The target was a VOC domain-containing protein from Pseudomonadota, possibly a single domain of it: MKIDYIEFSSPELAATKDFFAQAFGWTFNDYGPEYQELADAGVSGGIASGPLAPPLVILKTDDLEAALEKIRAAGAEITKTIFDFPGGRRFEFREPGGTEMAVWSER

The starting binder was a nanobody, numbered sequentially along its chain: QVQLAESGGGLVQPGGSLRLSCSASGGDETLRIEGWYRQAPGKQRELVASIALMRENGTNYADSVKGRFTISRDNVEKRVYLEMNNLKPEDTAVYYCNARHGSTEYWGQGTQVTVSS

In silico complex, binder last:
């Protein structure tokens, strides 16, 4: 499992997007006032409108159920159970040190 | 090496329908087909539709095609489709899909769509 996607949470999405575009030259695919997808930033990612939070690091797996069980067995708390989205499925967890992360799969 | 293949173009009368398909070969699991663009003769390439990876209901359409075109993704076949309904002469263009693999953007060779009476 490797880092595959980074999701930012910003209470001022437009300001965050503008800063990334001006400072770094990043470009975006527009999905309305609540979501912007990173198009040219070196890694896949998005900016979600929401409360200030650390960036969500999202890992990729070929077997989401196996990854969930492995992560739970390693001592993590599953904070959001498997849910669907157009690109696949995802779950979220908190590791014993307190870092929140996610895992996704195309299936 | 990454190759994108568009299919489904053709000649159709106004009001007709076509379904475009985009597939990719030669990439790894990080290759992502992002959407469809079109280019009419003498004009710049423009976005037609795009589909987000991680957002439920994450689709974006050019105003000129809203309500007539639908983008969708098949995660099993790793294909992206553009269903085009109620086609108009103004939709005549070469349609390209695009994808990203790491920091590199890829384009297909295009499929011609011609709408004429």

Nothing was measured in a lab; every structure and every effect on binding was a computer prediction.

The first trial swapped the binder's Asn57 to Gly in CDR2, and the predicted bond with the target was about as strong as in the parent sequence, the best design so far. Both residues only grazed the target's Pro86, so the amide probably contributed little. The swap was not kept.

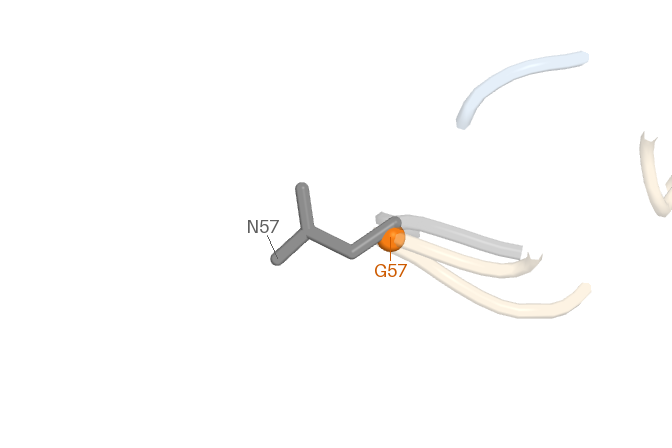
Asn57 to Gly, with the old side chain gray and the new one orange; target residues are blue in the close-ups, but none lay near enough to draw here. Here and below, any dashes link polar atoms that lie close in one sampled model; a bond that most other predictions lack is treated as absent in the text.

When Glu29 to Leu was introduced into CDR1, predicted binding held steady. Glu29 had made a backbone hydrogen bond to the target's Lys60 and sat near the like-charged Asp62. Leucine made no lasting contact, so a favorable and an unfavorable interaction may have cancelled, or both may have mattered little. The parent sequence stood.

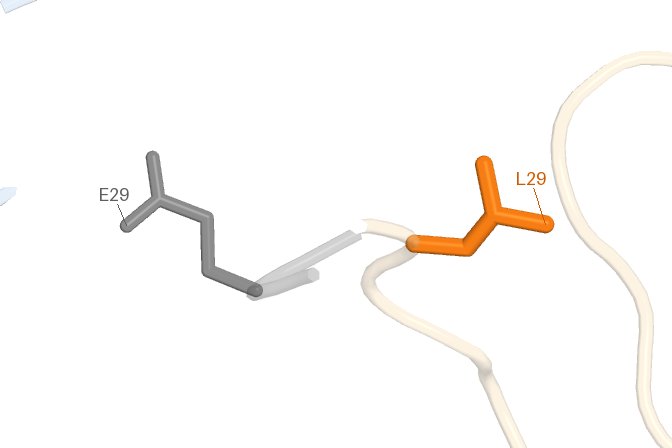
Glu29 to Leu, with the old binder laid onto the new pose and no target residue near enough to draw.

With Gly58 to Ala in CDR2, computed affinity stayed at the level of the parent sequence. Glycine had only brushed the target's Tyr31, whereas the added methyl group rested against it. There was evidently room for a side chain, but the contact brought no clear gain and was not adopted.

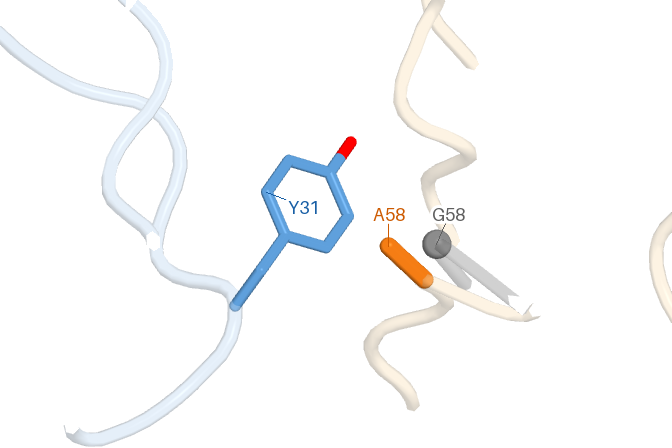
Gly58 to Ala, beside the target's Tyr31.

The variant combining Met54 to Ser and Arg55 to Tyr in CDR2 was predicted to be a far worse binder than the parent sequence. Met54 had nestled against the target's Tyr5, Phe85 and Trp104, and Arg55 had lain against its Tyr35. The variant could not be placed reliably on the target. A small polar serine would fill that aromatic patch poorly, but the tyrosine could also have been responsible. Both swaps were dropped.

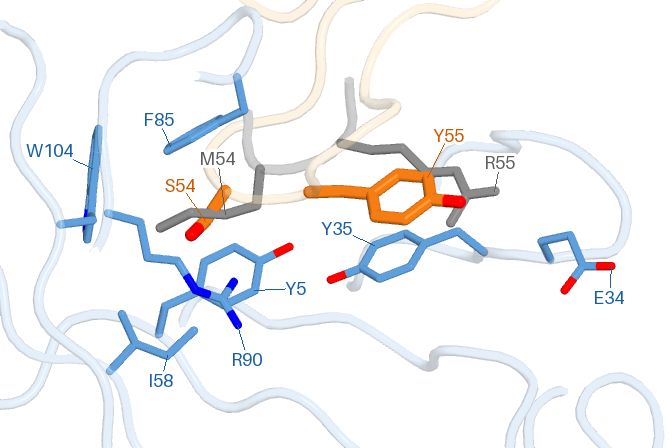
Met54 to Ser and Arg55 to Tyr, with target residues including Tyr5, Tyr35, Phe85 and Trp104.

In the prediction, Leu53 to Gln in CDR2 seemed to hurt binding severely. Leucine had packed against the target's Tyr5 and Trp104, while its backbone hydrogen-bonded to Glu37 and to the backbone of Gly87. With glutamine, no dependable binding position emerged. This single swap suggested that the site needed a hydrophobic side chain, since an amide is costly to bury without partners. Leu53 stayed.

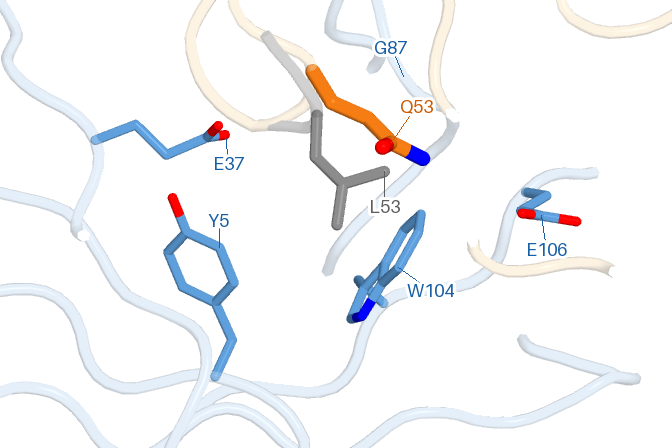
Leu53 to Gln, among the target's Tyr5, Glu37, Gly87, Trp104 and Glu106.

With Ile51 to Val and Ala52 to Ser together in CDR2, the binder was expected to hold the target more loosely. Both original residues had made backbone hydrogen bonds to the target's Tyr31, and Ala52 had also leaned on it. The variant's placement was uncertain, so neither the shorter side chain nor the added hydroxyl could be singled out. The pair was discarded.

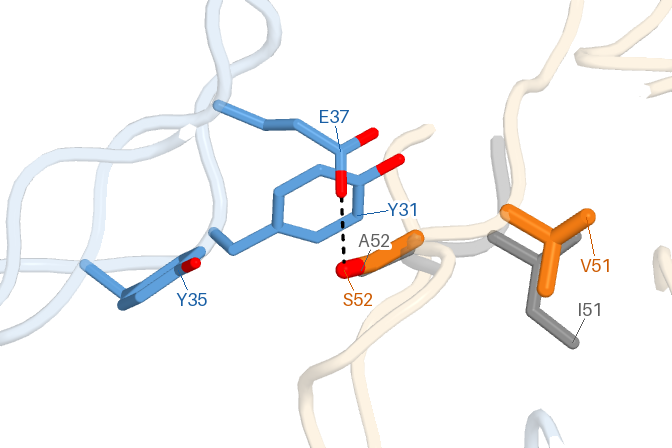
Ile51 to Val and Ala52 to Ser, near the target's Tyr31, Tyr35 and Glu37.

In the Glu29 to Asp variant, the modelled bond was about as strong as in the parent sequence. The shorter acid kept the backbone hydrogen bond to the target's Lys60 and no longer sat close to its Asp62. Taken with the leucine result, this suggested a tolerant position. Glu29 remained.

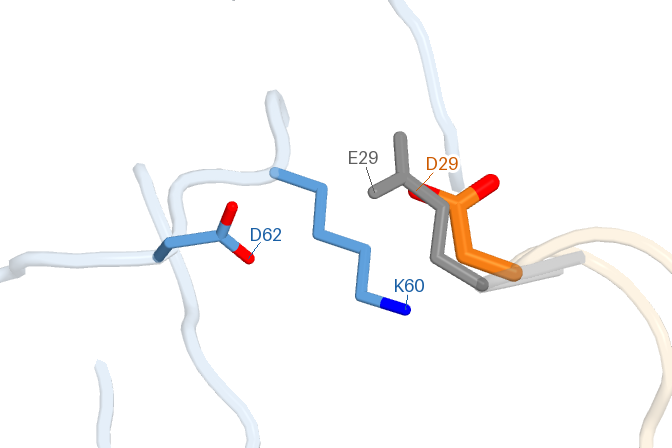
Glu29 to Asp, near the target's Lys60 and Asp62.

When Asn57 to Val was introduced, predicted binding declined. Valine lost only a glancing touch on the target's Pro86, too little to explain the result. Asparagine and glycine both adopt backbone angles that are awkward for a beta-branched residue, so the shape of CDR2 may have been the cause. The swap was rejected.

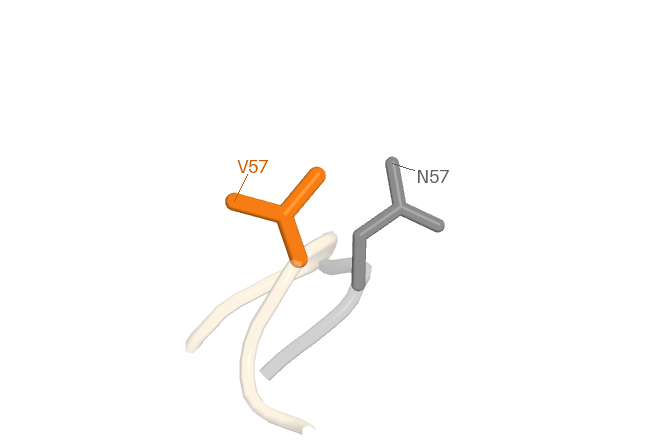
Asn57 to Val, with no target residue near enough to draw.

With Leu31 to Gln in CDR1 and Arg55 to Thr in CDR2, computed affinity improved over the parent sequence. The binder's position 31 made no lasting contact before or after. Arg55 had touched the target's Tyr35, whereas the compact threonine lay against both Tyr31 and Tyr35. The binder's Asn60 lost its hydrogen bond to the backbone of the target's Asp30. A better fit against the tyrosines was plausible, but neither swap was tested alone. Both entered the parent sequence.

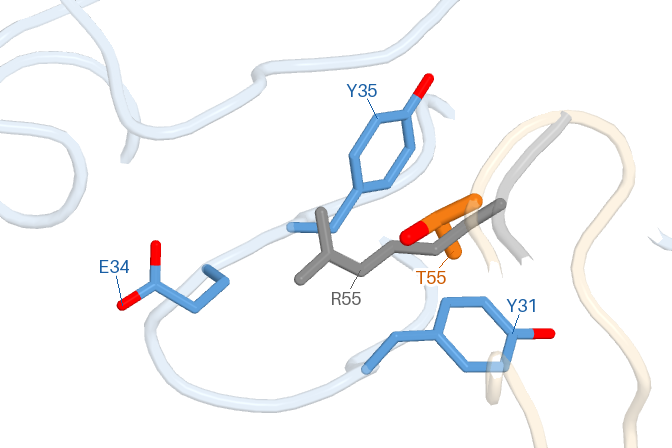
Arg55 to Thr, beside the target's Tyr31, Glu34 and Tyr35.

The Thr55 to His variant was predicted to be a worse binder than this new parent sequence. Histidine kept the contact with the target's Tyr35 but lost the one with Tyr31, resembling the original arginine. A compact side chain seemed to suit this spot better, and Thr55 stayed.

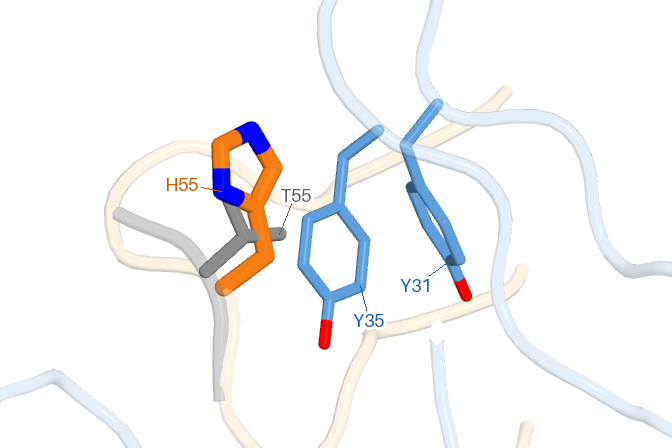
Thr55 to His, beside the target's Tyr31 and Tyr35.

Ala52 to His seemed to hurt modelled binding. Alanine had contacted only the target's Tyr31; histidine hydrogen-bonded to Tyr5 and Glu37 and pressed on them as well as on Tyr31 and Tyr35. However, the binder shifted, and its Ser50 and Ile51 lost their hydrogen bonds to the target's Tyr31, although its Glu34 gained one. The ring probably won its contacts by displacing a better arrangement. It was not kept.

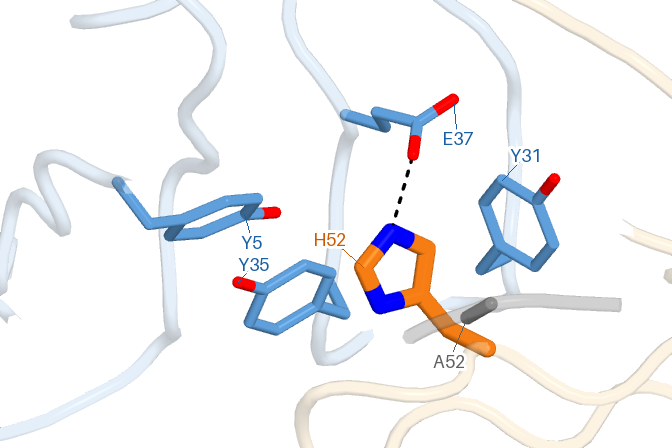
Ala52 to His, among the target's Tyr5, Tyr31, Tyr35 and Glu37.

With Ser103 to Phe in CDR3, the binder was expected to hold the target far more loosely. Serine had just grazed the target's Gly42, and phenylalanine packed against it. The binder's Glu34 also ceased to sit near the target's like-charged Glu37. Neither change looked harmful, so the contacts did not explain the large loss. Ser103 remained.

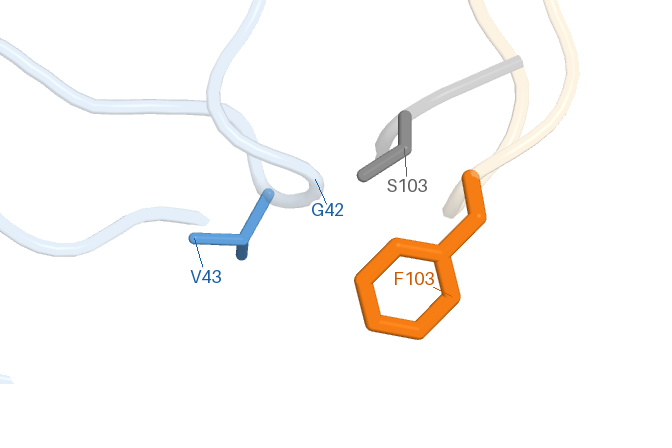
Ser103 to Phe, near the target's Gly42 and Val43, with the old binder laid onto the new pose.

In the Gly58 to Leu variant, the predicted bond was about as strong as in the parent sequence. Leucine turned a faint touch on the target's Tyr31 into packing against Tyr31 and Tyr35. The binder's Glu34 and Asn60 also gained hydrogen bonds to the target's Asn29 and Asp30 backbone, respectively. As with alanine, added contact brought no clear benefit, and Gly58 stayed.

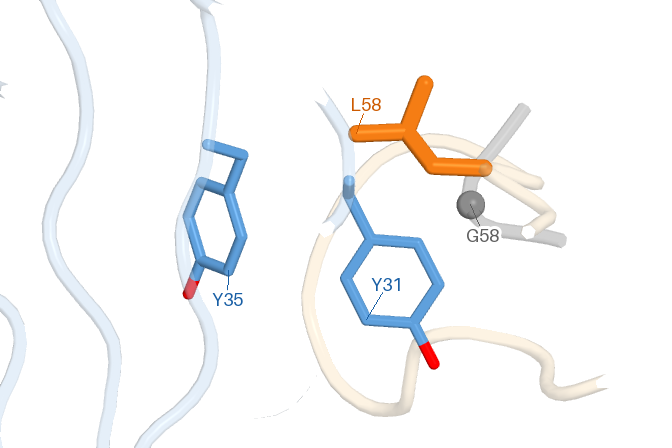
Gly58 to Leu, beside the target's Tyr31 and Tyr35.

When Ile33 to Asn was introduced into CDR1, predicted binding improved. Isoleucine had made no lasting contact, whereas asparagine lay against the target's Tyr31 and hydrogen-bonded to its Glu37. The binder shifted, bringing its Thr30 to the target's Lys60 and Trp104 and its Arg32 to the target's Tyr5. The binder's Glu29 and Glu34 no longer sat near target acids, though its Ser50 lost a hydrogen bond. The small amide likely suited this partly polar surface and allowed better seating overall. Asn33 joined the parent sequence.

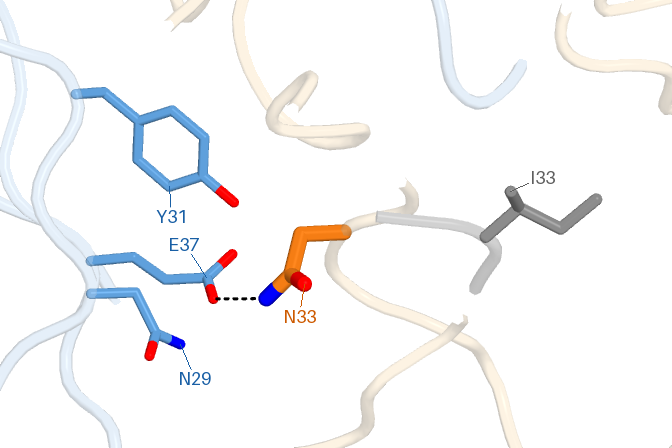
Ile33 to Asn, near the target's Asn29, Tyr31 and Glu37, with the old binder laid onto the new pose.

With Glu34 to Ala in CDR1, computed affinity improved over the parent sequence. Neither residue touched the target consistently, so the effect appeared indirect. The binder's Asn33 switched its hydrogen bond from the target's Glu37 to Tyr31, and its Ser50 and Leu53 gained packing on the target's Tyr31 and Pro86, respectively. Its Arg32 lost contact with the target's Tyr5 and Ser44. Removing a negative charge near an acidic surface may have helped the neighbors settle. Ala34 was carried forward.

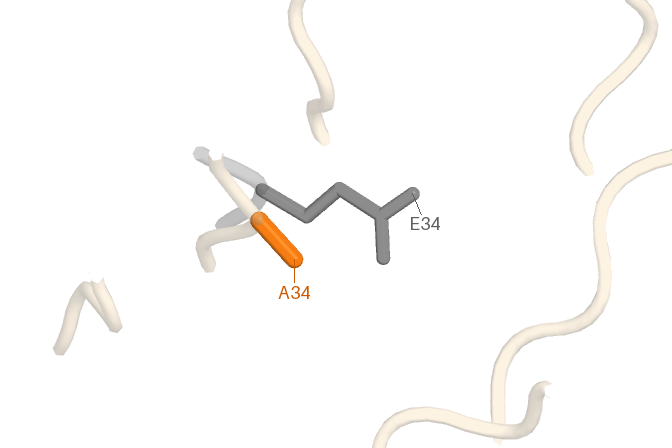
Glu34 to Ala, with no target residue near enough to draw.

The variant combining Ala52 to Leu and Thr55 to Pro was predicted to be a far worse binder than the parent sequence. Position 52 still touched the target's Tyr31 and Tyr35, and position 55 still touched Tyr35. Elsewhere, the binder's Thr30 lost the target's Lys60 and Trp104, its Thr59 lost backbone pairing with the target's Tyr31, and its Glu56 approached the target's like-charged Glu92. Leucine's bulk, proline's rigidity or both may have distorted CDR2. Neither swap was kept.

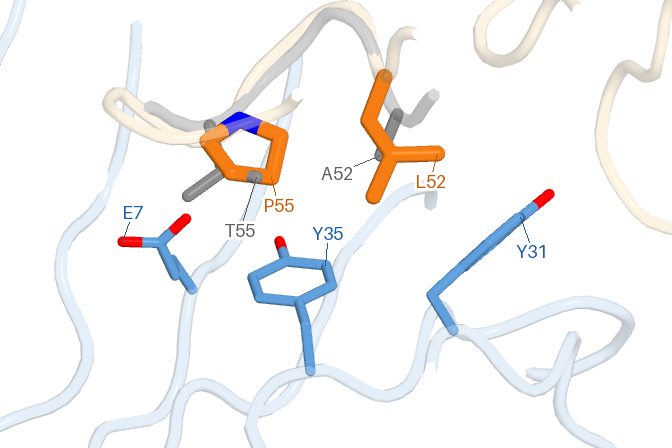
Ala52 to Leu and Thr55 to Pro, near the target's Glu7, Tyr31 and Tyr35.

Gly58 to Pro seemed to hurt modelled binding severely. Glycine had skimmed the target's Tyr31 and Tyr35, and proline packed on Tyr35. The binder's neighboring Thr59 lost its backbone hydrogen bonds to the target's Tyr31 and Gly32, and new hydrogen bonds elsewhere did not compensate. Since alanine and leucine had been tolerated in earlier backgrounds, proline's constrained backbone was a likelier cause than its size. Gly58 remained.

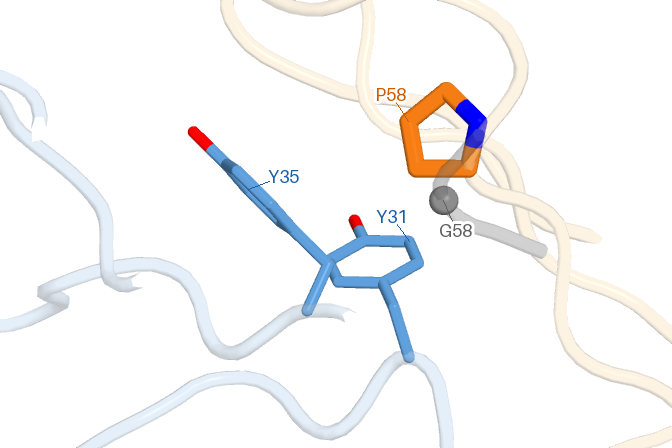
Gly58 to Pro, beside the target's Tyr31 and Tyr35.

With Ala52 to Phe, the binder was expected to hold the target more loosely. The ring extended alanine's contacts with the target's Tyr31 and Tyr35 to Tyr5 and Glu37. Meanwhile, the binder's Thr59 lost backbone pairing with the target's Gly32, and its Asn60 lost its hold on the target's Asp30. As with histidine, the site seemed too tight for a ring, and Ala52 stayed.

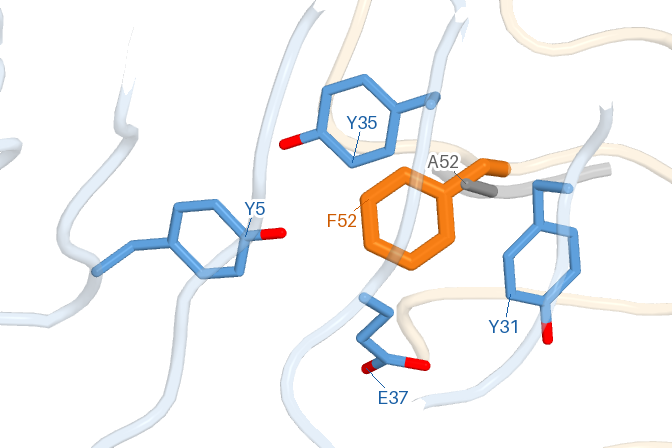
Ala52 to Phe, among the target's Tyr5, Tyr31, Tyr35 and Glu37.

In the Arg100 to Lys variant, a CDR3 swap, the predicted bond was about as strong as in the parent sequence. Arginine's salt bridge with the target's Glu37 gave way to lysine resting against Asn29. New hydrogen bonds from the binder's Asn33 and Asn60 to the target's Glu37 and Asp30, respectively, may have compensated. The contacts with the target's Gly32 and Asp30 lost in the previous trial were lost here too, so they probably did not explain that decline alone. Arg100 was retained.

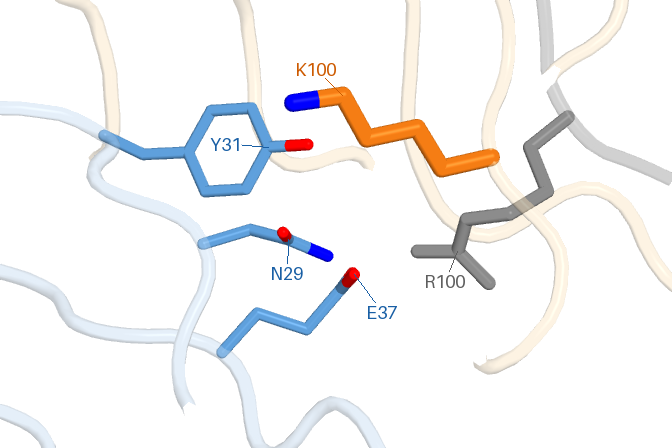
Arg100 to Lys, near the target's Asn29, Tyr31 and Glu37.

The best design carried Leu31 to Gln, Ile33 to Asn, Glu34 to Ala and Arg55 to Thr. It had a confidently modelled interface and was predicted to bind far better than the starting nanobody.

Its sequence was: QVQLAESGGGLVQPGGSLRLSCSASGGDETQRNAGWYRQAPGKQRELVASIALMTENGTNYADSVKGRFTISRDNVEKRVYLEMNNLKPEDTAVYYCNARHGSTEYWGQGTQVTVSS

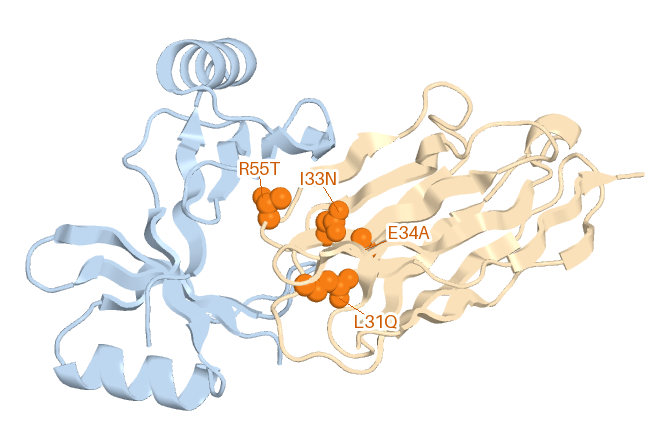
The final complex, with the target pale blue, the binder pale orange and the side chains that differ from the start as orange spheres.

Overall, the predictions favored a binder that fitted CDR2 closely against the target's aromatic residues. Hydrophobic Leu53 and Met54 formed its core, with Leu53 ending on the target's Pro86 and Gly87, and Met54 on the target's Tyr5 and Trp104. The target's Tyr31 and Tyr35 were best met by small binder side chains: alanine at 52, threonine at 55 and asparagine at 33. An uncharged alanine was preferred to glutamate at the binder's position 34.

Around this core, the binder's Thr59 paired with the backbone of the target's Tyr31 and Gly32, and the pairing with Tyr31 vanished in both proline-containing variants. The binder's Thr30 reached the target's Lys60 and Trp104, its Arg32 formed a salt bridge with the target's Asp4, and its framework Arg73 and Asn75 held the target's loop from Asp84 to Gly88, though none of these was varied. Binder positions 29, 58 and 100 allowed some substitution.

The predictions disfavored rings at binder position 52, glutamine at 53, histidine at 55, valine at 57, proline at 58 and phenylalanine at 103. Added bulk often made new contacts without improving predicted binding, while every swap carried forward left a side chain of similar or smaller size.